Interviewer: What surface does the binder cover on this target, a bacterial NADH:ubiquinone oxidoreductase 30 kDa subunit domain-containing protein? Here are the sequences.

Target: MENNYYEAGFLTHDIKMVTGVNVKYESKGKFIIIDSKKESLTFLLDFLFTKWGFNYLLMMNCGIENNNYIINYILSSRKPNIPIIIKISIPKEIPVFTTMGMIYKIAYQYEEKIYEKHSIVFEGNPRTLSYFVKNTFGKSKEND

Starting binder: EEDDDEFSPKRLKRKIKRNNKKWLKQAKKEAKKQLKKIKNKKELRKIIRRLKELKKRFKKRGDEDSPSFQYFSLIADLVKEKL

Predicted starting complex, target first:
């Protein structure tokens, strides 16, 4: 418990100094929460992967808050042993976002599952490409 | 993983650029297949109006550099050729 607190402090400081993204350590659940902007996300994920060994994307999921989709990226590292949850908000009006499969290959599969449920298109994901193209030509003939 | 590679924003940018080129090439190929199925000029004009609307929304967001925006421009050219 105490070791995780000190490791979280070093990690959150480094994240802020390198990426400029403010972070919150949730001491009760012993995890880090980052509310990231879309412009920062790819840089942030690559930094965590490369420098801090956050090589495991344990989960991606998607919820809805107000008029936004909230995409969560749940990351793990062997050291430090502190999970990170990165939250991204996307307006439902334009449900398109950048794939993270170039950093975490498993993300391609999670993104496809999110597309199936929420119709969010992940640019650069080969698994969702056919859906993206078909939507351009108005595949939804009667209901949208 | 540990210290073999230093963090490199330049390498990330190149990797993203290559992936987007590959994705766009595939998207154009798939779009040509869909376009072959469309013979009605009224439908082709509908597609052009939809593409213009999508590009306008992306411009409003500042997303003109996105692969989706580039794709919309490519498809508009293909549809105009068929029209």
């Amino acid at each position: 418990m105490e070791n995780n607190y000190y490791e979280a402090g070093f990690l959150t400081h480094d994240i802020k100094m390198v990426t400029g993204v403010n972070v919150k350590y949730e001491s009760k659940g012993k995890f880090i929460i980052i509310d990231s902007k879309k412009e920062s996300l790819t840089f942030l994920l690559d930094f965590l992967f490369t420098k801090w060994g956050f090589n495991y994307l344990l989960m991606m999921n998607c919820g809805i808050e107000n008029n936004n989709y909230i995409i969560n990226y749940i990351l793990s590292s062997r050291k430090p042993n502190i999970p990170i949850i990165i939250k991204i908000s996307i307006p439902k009006e334009i449900p398109v976002f950048t794939t993270m499969g170039m950093i975490y290959k498993i993300a391609y599969q999670y993104e496809e599952k999110i597309y199936e449920k929420h119709s969010i298109v992940f640019e650069g994901n080969p698994r969702t490409l056919s859906y993206f193209v078909k939507n351009t030509f108005g595949k939804s003939k009667e209901n949208d | 993983e540990e210290d073999d590679d230093e963090f490199s924003p330049k390498r990330l940018k190149r990797k993203i650029k290559r992936n987007n080129k590959k994705w766009l090439k595939q998207a154009k190929k798939e779009a040509k297949k869909q376009l072959k199925k469309i013979k009605n000029k009224k439908e082709l004009r509908k597609i052009i109006r939809r593409l213009k609307e999508l590009k306008k929304r992306f411009k409003k967001r500042g997303d003109e550099d996105s692969p989706s925006f580039q794709y919309f421009s490519l498809i508009a050219d293909l549809v105009k050729e068929k029209l």

Designer: Its three helices cover a largely hydrophobic surface, including the target's helical Phe43, Leu129, Phe132 and Phe137, and strands bearing Val96 and Glu123. All structures and outcomes here are computed, not measured. Each mutant edits the working design, the best binder so far, and the residues it touches are the target's.

Interviewer: What about alanine 31 to tyrosine, leucine 51 to phenylalanine and arginine 57 to tryptophan?

Designer: The first-helix alanine rests on Phe137; the second-helix pair graze Thr136 and Ile94, respectively. Predicted binding is much weaker. Tyrosine adds Val133, but binder Ile75 loses Phe137, suggesting crowding.

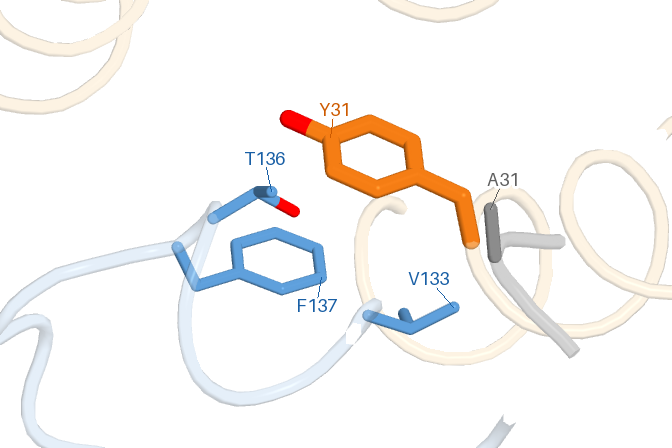
Alanine 31 to tyrosine near Val133 and Phe137, with old side chains gray, new ones orange and target residues blue. Throughout, dashed lines are the polar contacts of just the one model drawn; the text counts only contacts that most of the models share.

Interviewer: And alanine 31 to leucine, leucine 51 to glycine and serine 68 to lysine?

Designer: Alanine meets Phe137, leucine brushes Thr136, and the third-helix serine hydrogen-bonds to Glu123. The mutant comes out far behind in the prediction. Lysine loses that bond, while glycine may destabilize its helix.

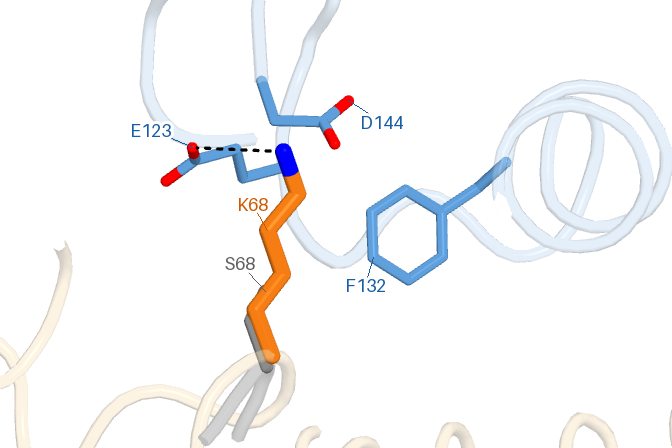
Serine 68 to lysine near Glu123 and Phe132, with the old binder overlaid on the new pose.

Interviewer: Leucine 12 to isoleucine, isoleucine 47 to threonine and phenylalanine 58 to tyrosine?

Designer: These touch Thr42 and Asp46, Phe137, and Ile94 and Val96, respectively. The set is predicted to be harmless. The new isoleucine adds Ile103 while tyrosine loosens its hold, perhaps an even trade.

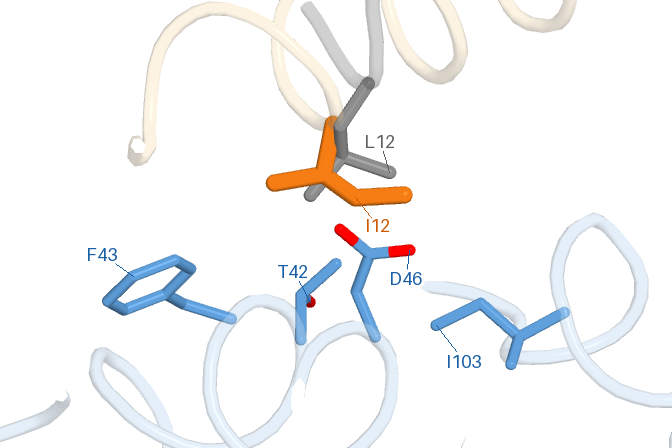
Leucine 12 to isoleucine beside Thr42, Asp46 and Ile103.

Interviewer: How about tryptophan 23 to tyrosine, tyrosine 71 to methionine and isoleucine 75 to methionine?

Designer: The first-helix tryptophan hydrogen-bonds to Asn125's backbone, tyrosine bonds to Thr136, and isoleucine meets Phe137. Predicted binding holds level. Both bonds vanish, but new ones elsewhere, including binder Arg11's salt bridge to Asp46, may compensate.

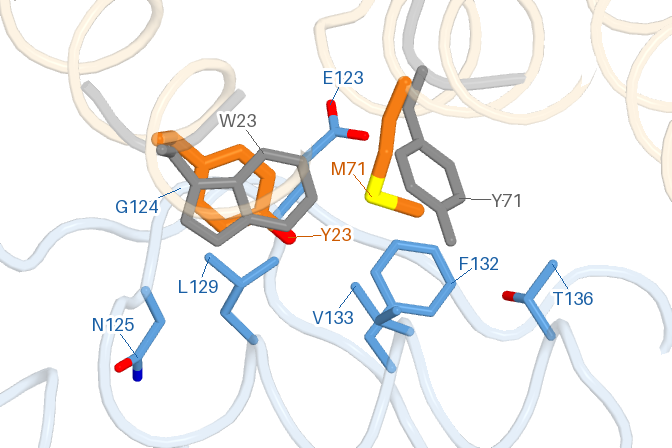
Tryptophan 23 to tyrosine and tyrosine 71 to methionine around Asn125, Phe132 and Thr136.

Interviewer: Aspartate 5 to methionine, phenylalanine 7 to methionine and proline 9 to alanine?

Designer: In the opening loop, aspartate has no lasting partner, while phenylalanine covers Phe43, Asp46, Phe47 and Thr50. Proline touches Phe43. The prediction hardly changes. The binder shifts, and its Met5 takes over Phe43 and Phe47, apparently standing in for the lost ring.

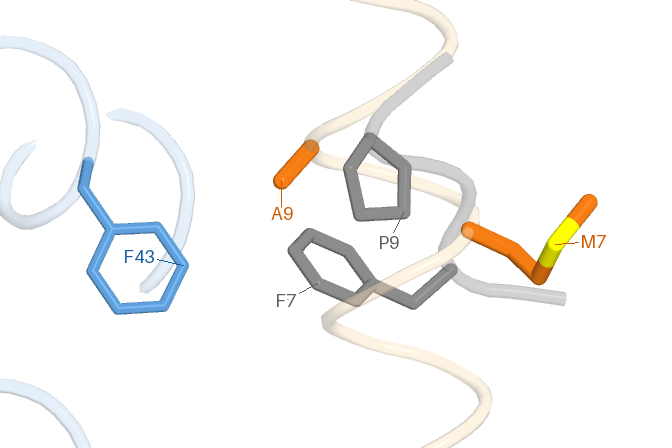
Phenylalanine 7 to methionine and proline 9 to alanine near Phe43, with the old binder overlaid on the new pose.

Interviewer: Phenylalanine 7 to tyrosine, alanine 27 to leucine and serine 68 to threonine?

Designer: They touch the Phe43 patch, Leu129 and Glu123, respectively. Predicted binding is stronger, and this becomes the working design. Tyrosine hydrogen-bonds to Phe43's backbone, leucine offers Leu129 more hydrophobic surface, and threonine holds Glu123 through both side chain and backbone while reaching Val96. Any could contribute.

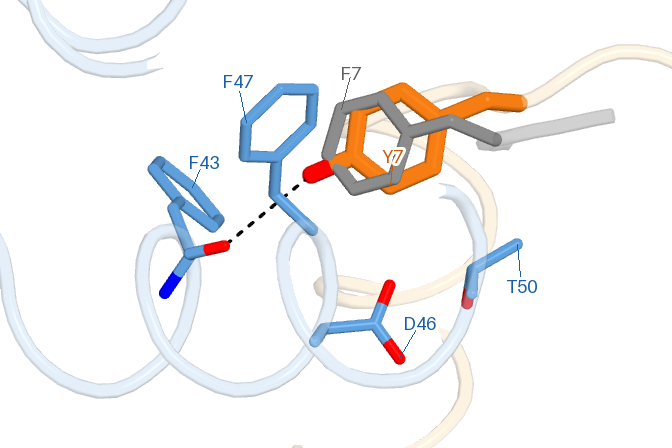
Phenylalanine 7 to tyrosine among Phe43, Asp46, Phe47 and Thr50.

Interviewer: Proline 9 to valine, isoleucine 16 to valine and glutamine 26 to phenylalanine?

Designer: Along the first helix, proline meets Phe43, isoleucine Thr42 and Met102, and glutamine Leu129. The combination is expected to hurt. The shorter Val16 misses Thr42, and binder Tyr7 loses Phe47, suggesting looser packing.

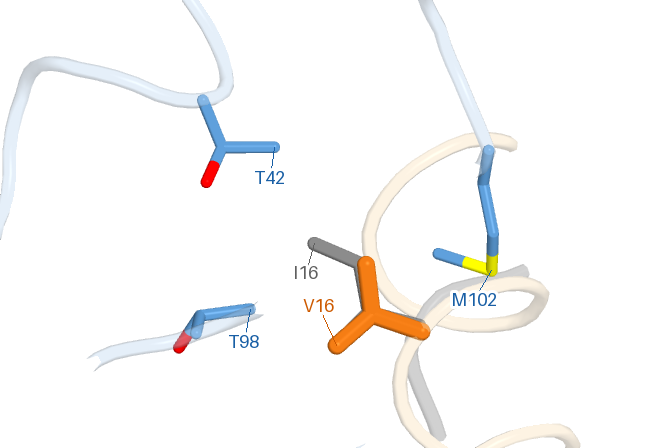
Isoleucine 16 to valine near Thr42 and Met102.

Interviewer: What of tyrosine 7 to phenylalanine, arginine 61 to lysine and tyrosine 71 to methionine?

Designer: The tyrosines bond to Phe43 and Thr136; the second-helix arginine lies against Pro91 and Ile94. Predicted binding is far weaker. Lysine gains a salt bridge to Glu93, but both tyrosine bonds disappear, as do binder Arg50's to Thr136 and Ser66's to Glu123. The losses may add up.

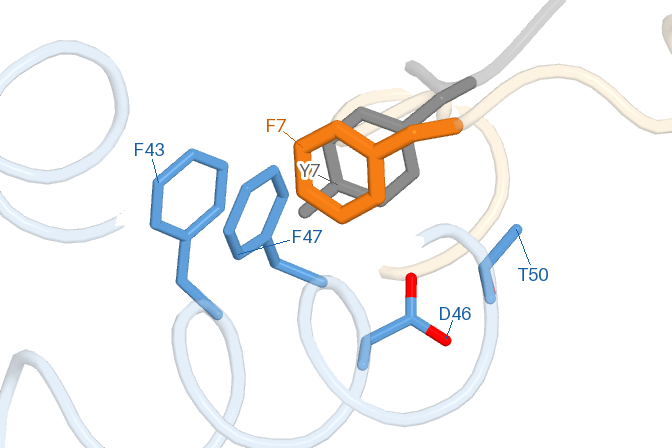
Tyrosine 7 to phenylalanine beside Phe43 and Thr50.

Interviewer: Tyrosine 7 to phenylalanine again, with glutamate 43 to aspartate and isoleucine 47 to methionine?

Designer: Tyrosine bonds to Phe43, while the second-helix glutamate skims Phe137 and isoleucine presses against it. The mutant comes out level in the prediction. Methionine keeps Phe137 and phenylalanine still covers its patch, so the tyrosine's hydroxyl seems dispensable.

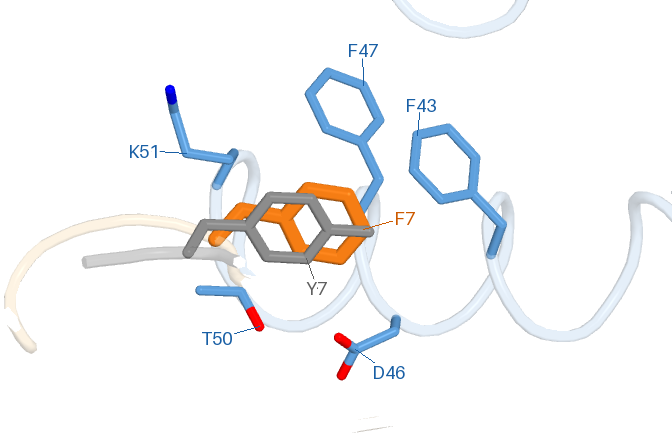
Tyrosine 7 to phenylalanine near Phe43, Asp46 and Phe47.

Interviewer: Tryptophan 23 to phenylalanine, alanine 31 to isoleucine and arginine 50 to tyrosine?

Designer: Tryptophan bonds to Asn125's backbone, alanine touches Phe137, and arginine bonds to Thr136's backbone. These are predicted to be very harmful. Both bonds go and the binder moves, possibly also pushed by extra bulk against Phe137.

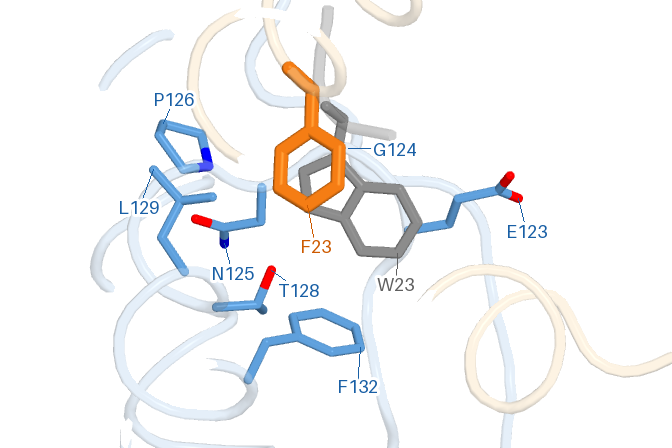
Tryptophan 23 to phenylalanine near Asn125, Leu129 and Phe132.

Interviewer: Proline 9 to glutamate, tryptophan 23 to tyrosine and isoleucine 75 to methionine?

Designer: They contact Phe43, the stretch around Asn125, and Phe137, respectively. The mutant falls far behind in the prediction. Tyrosine loses Val121, Phe132 and the Asn125 bond. The last two edits were tolerated in a mutant of the starting binder, so the changed background or the charge beside Phe43 may matter.

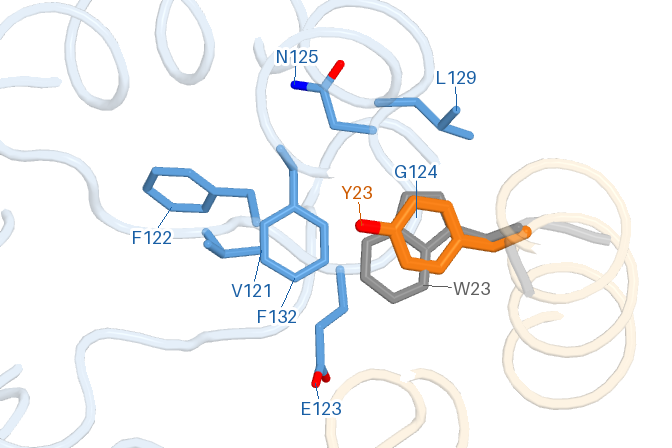
Tryptophan 23 to tyrosine near Val121, Asn125 and Phe132.

Interviewer: Tyrosine 7 to phenylalanine, lysine 13 to glutamate and arginine 61 to glutamine?

Designer: Tyrosine bonds to Phe43, lysine has no regular partner, and arginine touches Pro91 and Ile94. They are predicted to be harmless. Phenylalanine stays on its patch and glutamine keeps Ile94, which apparently suffices.

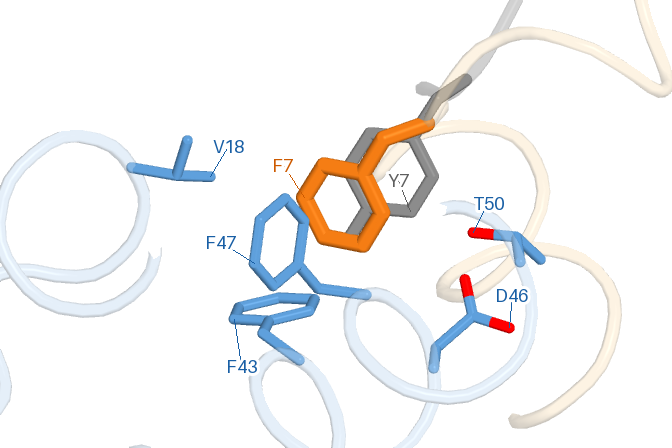
Tyrosine 7 to phenylalanine against Phe43 and Phe47.

Interviewer: Glutamine 26 to glutamate, glutamine 34 to glutamate and proline 67 to alanine?

Designer: Their partners are Leu129, Phe137 and Glu123, in order. Predicted binding is about the same. All those contacts survive, probably because glutamate matches glutamine's shape. Binder Glu34 also reaches Val133 and Lys134, while Ala67's backbone bonds to Glu123.

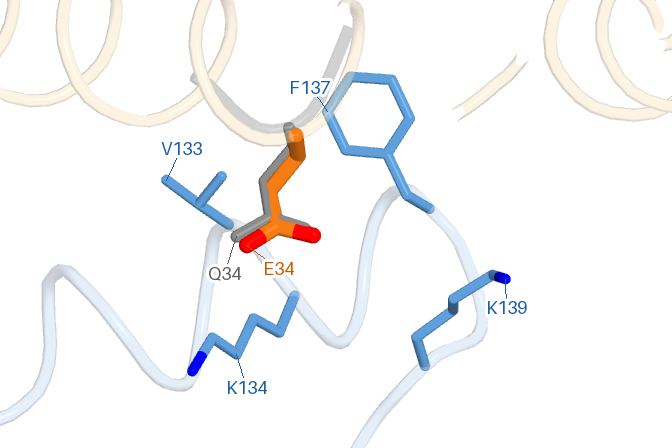
Glutamine 34 to glutamate near Val133, Lys134 and Phe137.

Interviewer: Tryptophan 23 to phenylalanine, arginine 50 to lysine and aspartate 63 to arginine?

Designer: The first two bond to the backbone at Asn125 and Thr136; the loop aspartate grazes Ile94. This is expected to hurt badly. Lysine preserves its bond, but phenylalanine cannot donate one and also loses Val121 and Phe132, making it the likeliest cause.

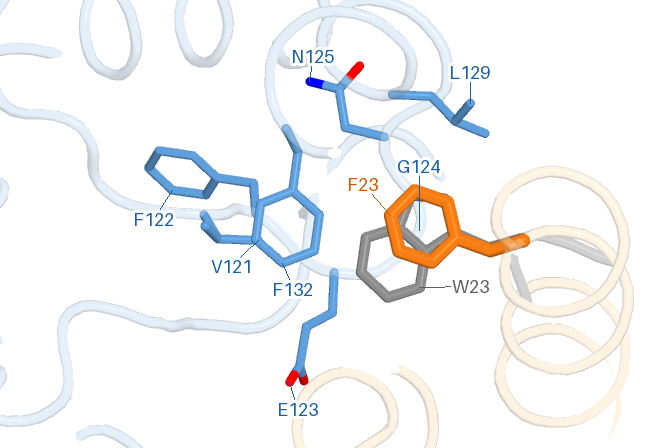
Tryptophan 23 to phenylalanine beside Val121, Asn125 and Phe132.

Interviewer: Lysine 15 to threonine, asparagine 20 to histidine and arginine 57 to glutamine?

Designer: Lysine skims Met102, asparagine skims Glu123 and Gly124, and arginine leans on Ile94. The prediction stays level. Histidine hydrogen-bonds to Thr98 and Glu123's backbone, perhaps offset by glutamine slipping from Ile94.

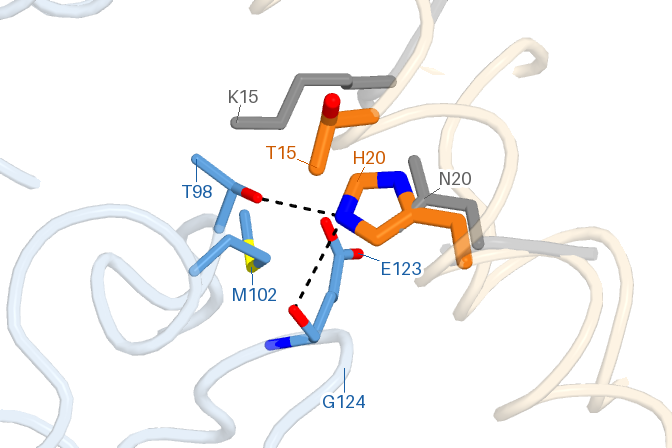
Asparagine 20 to histidine and lysine 15 to threonine near Thr98, Met102 and Glu123.

Interviewer: Alanine 31 to leucine, glutamine 34 to alanine and arginine 61 to glutamine?

Designer: The first two meet Phe137, the arginine Pro91 and Ile94. Predicted binding is much weaker. Contacts change too little to explain it, but binder Gln61 was tolerated before, so suspicion falls on the pair facing Phe137.

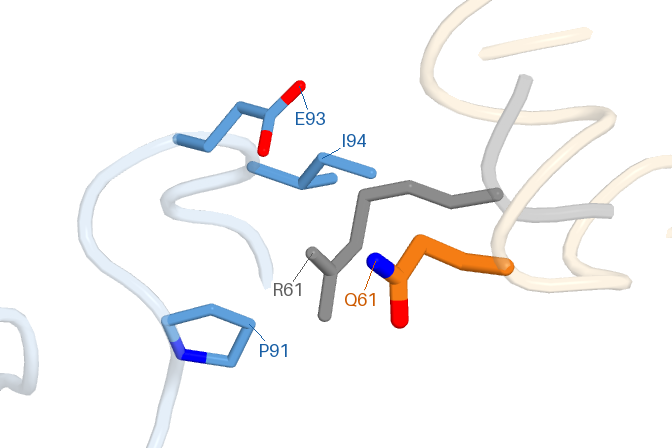
Arginine 61 to glutamine near Pro91 and Ile94.

Interviewer: Asparagine 19 to aspartate, leucine 35 to alanine and arginine 61 to serine?

Designer: Asparagine bonds to Gly124's backbone, leucine touches Phe137, and arginine touches Pro91 and Ile94. The mutant ties in the prediction. The bond disappears, but alanine keeps Phe137 and serine keeps Ile94, suggesting neither position needs bulk.

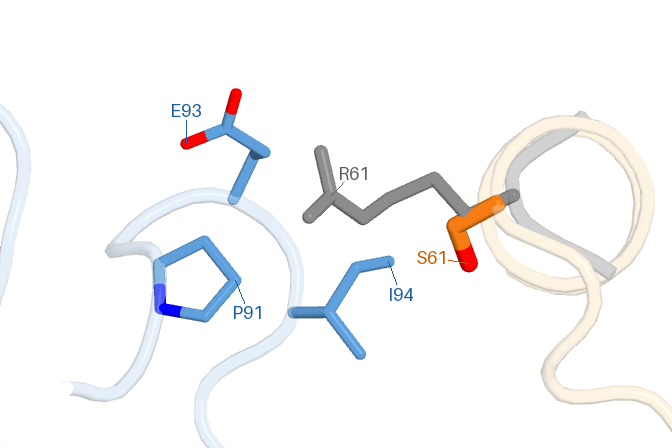
Arginine 61 to serine beside Pro91 and Ile94.

Interviewer: Tyrosine 7 to tryptophan, leucine 27 to tyrosine and glutamine 34 to tyrosine?

Designer: These sit on the Phe43 patch, Leu129 and Phe137. Together they are predicted to be very harmful. Each ring reaches additional residues, yet binder Trp23 loses Val121 and its Asn125 bond. The bulk may displace it.

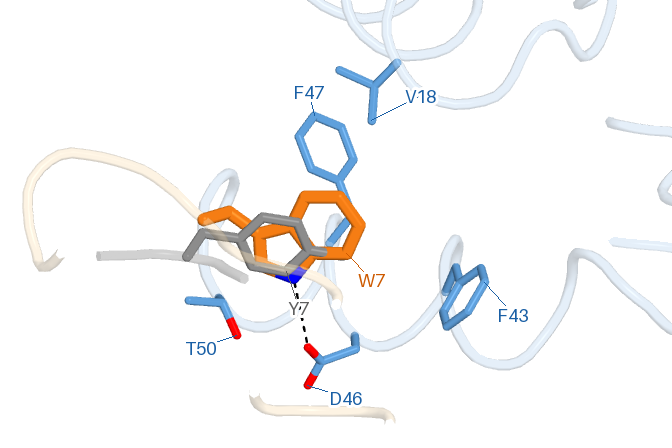
Tyrosine 7 to tryptophan among Val18, Phe43 and Asp46.

Interviewer: Glutamate 30 to leucine, serine 66 to arginine and phenylalanine 72 to tyrosine?

Designer: Glutamate lies on Leu129 and Val133, the loop serine bonds to Glu123, and phenylalanine meets Phe132. The mutant comes out ahead in the prediction and is kept. Leucine removes a charge from a hydrophobic patch, arginine forms a salt bridge with Glu123 and touches Val96, and tyrosine retains Phe132. The first two plausibly help, though neither is isolated.

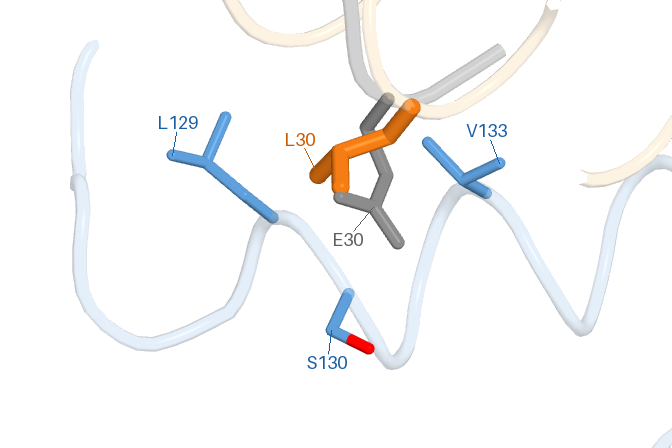
Glutamate 30 to leucine against Leu129 and Val133.

Interviewer: Which design is best overall?

Designer: That one, carrying Tyr7, Leu27, Leu30, Arg66, Thr68 and Tyr72. Its interface is modelled confidently, and predicted binding is far stronger than at the start.

Final binder: EEDDDEYSPKRLKRKIKRNNKKWLKQLKKLAKKQLKKIKNKKELRKIIRRLKELKKRFKKRGDEDRPTFQYYSLIADLVKEKL

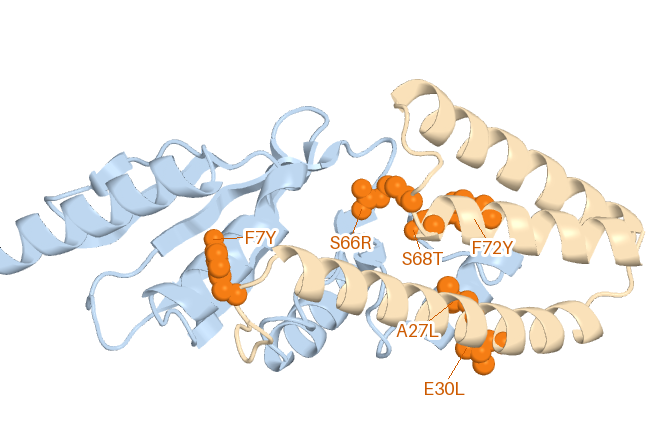
The final complex, with the target pale blue, the binder pale orange and changed side chains as orange spheres.

Interviewer: So what does this target want?

Designer: The predictions favor tryptophan at binder position 23, spanning the target's Val121 to Phe132 and bonding to Asn125's backbone. They favor leucines at 27 and 30 over Leu129, and arginine at 66 with threonine at 68 against Glu123 and Val96, though these gains come in groups. Tyrosine or phenylalanine suits position 7 on the Phe43 patch, and the best design keeps aromatics at 71 and 72 against Phe132. Positions 35, 47 and 61 look more forgiving.

Keep alanine at 31, facing Phe137: every mutant enlarging it falls far behind in the prediction, as do both with phenylalanine at 23, although other edits always accompany them. Avoid adding several large rings at once, since extra contacts may cost the hold around Asn125.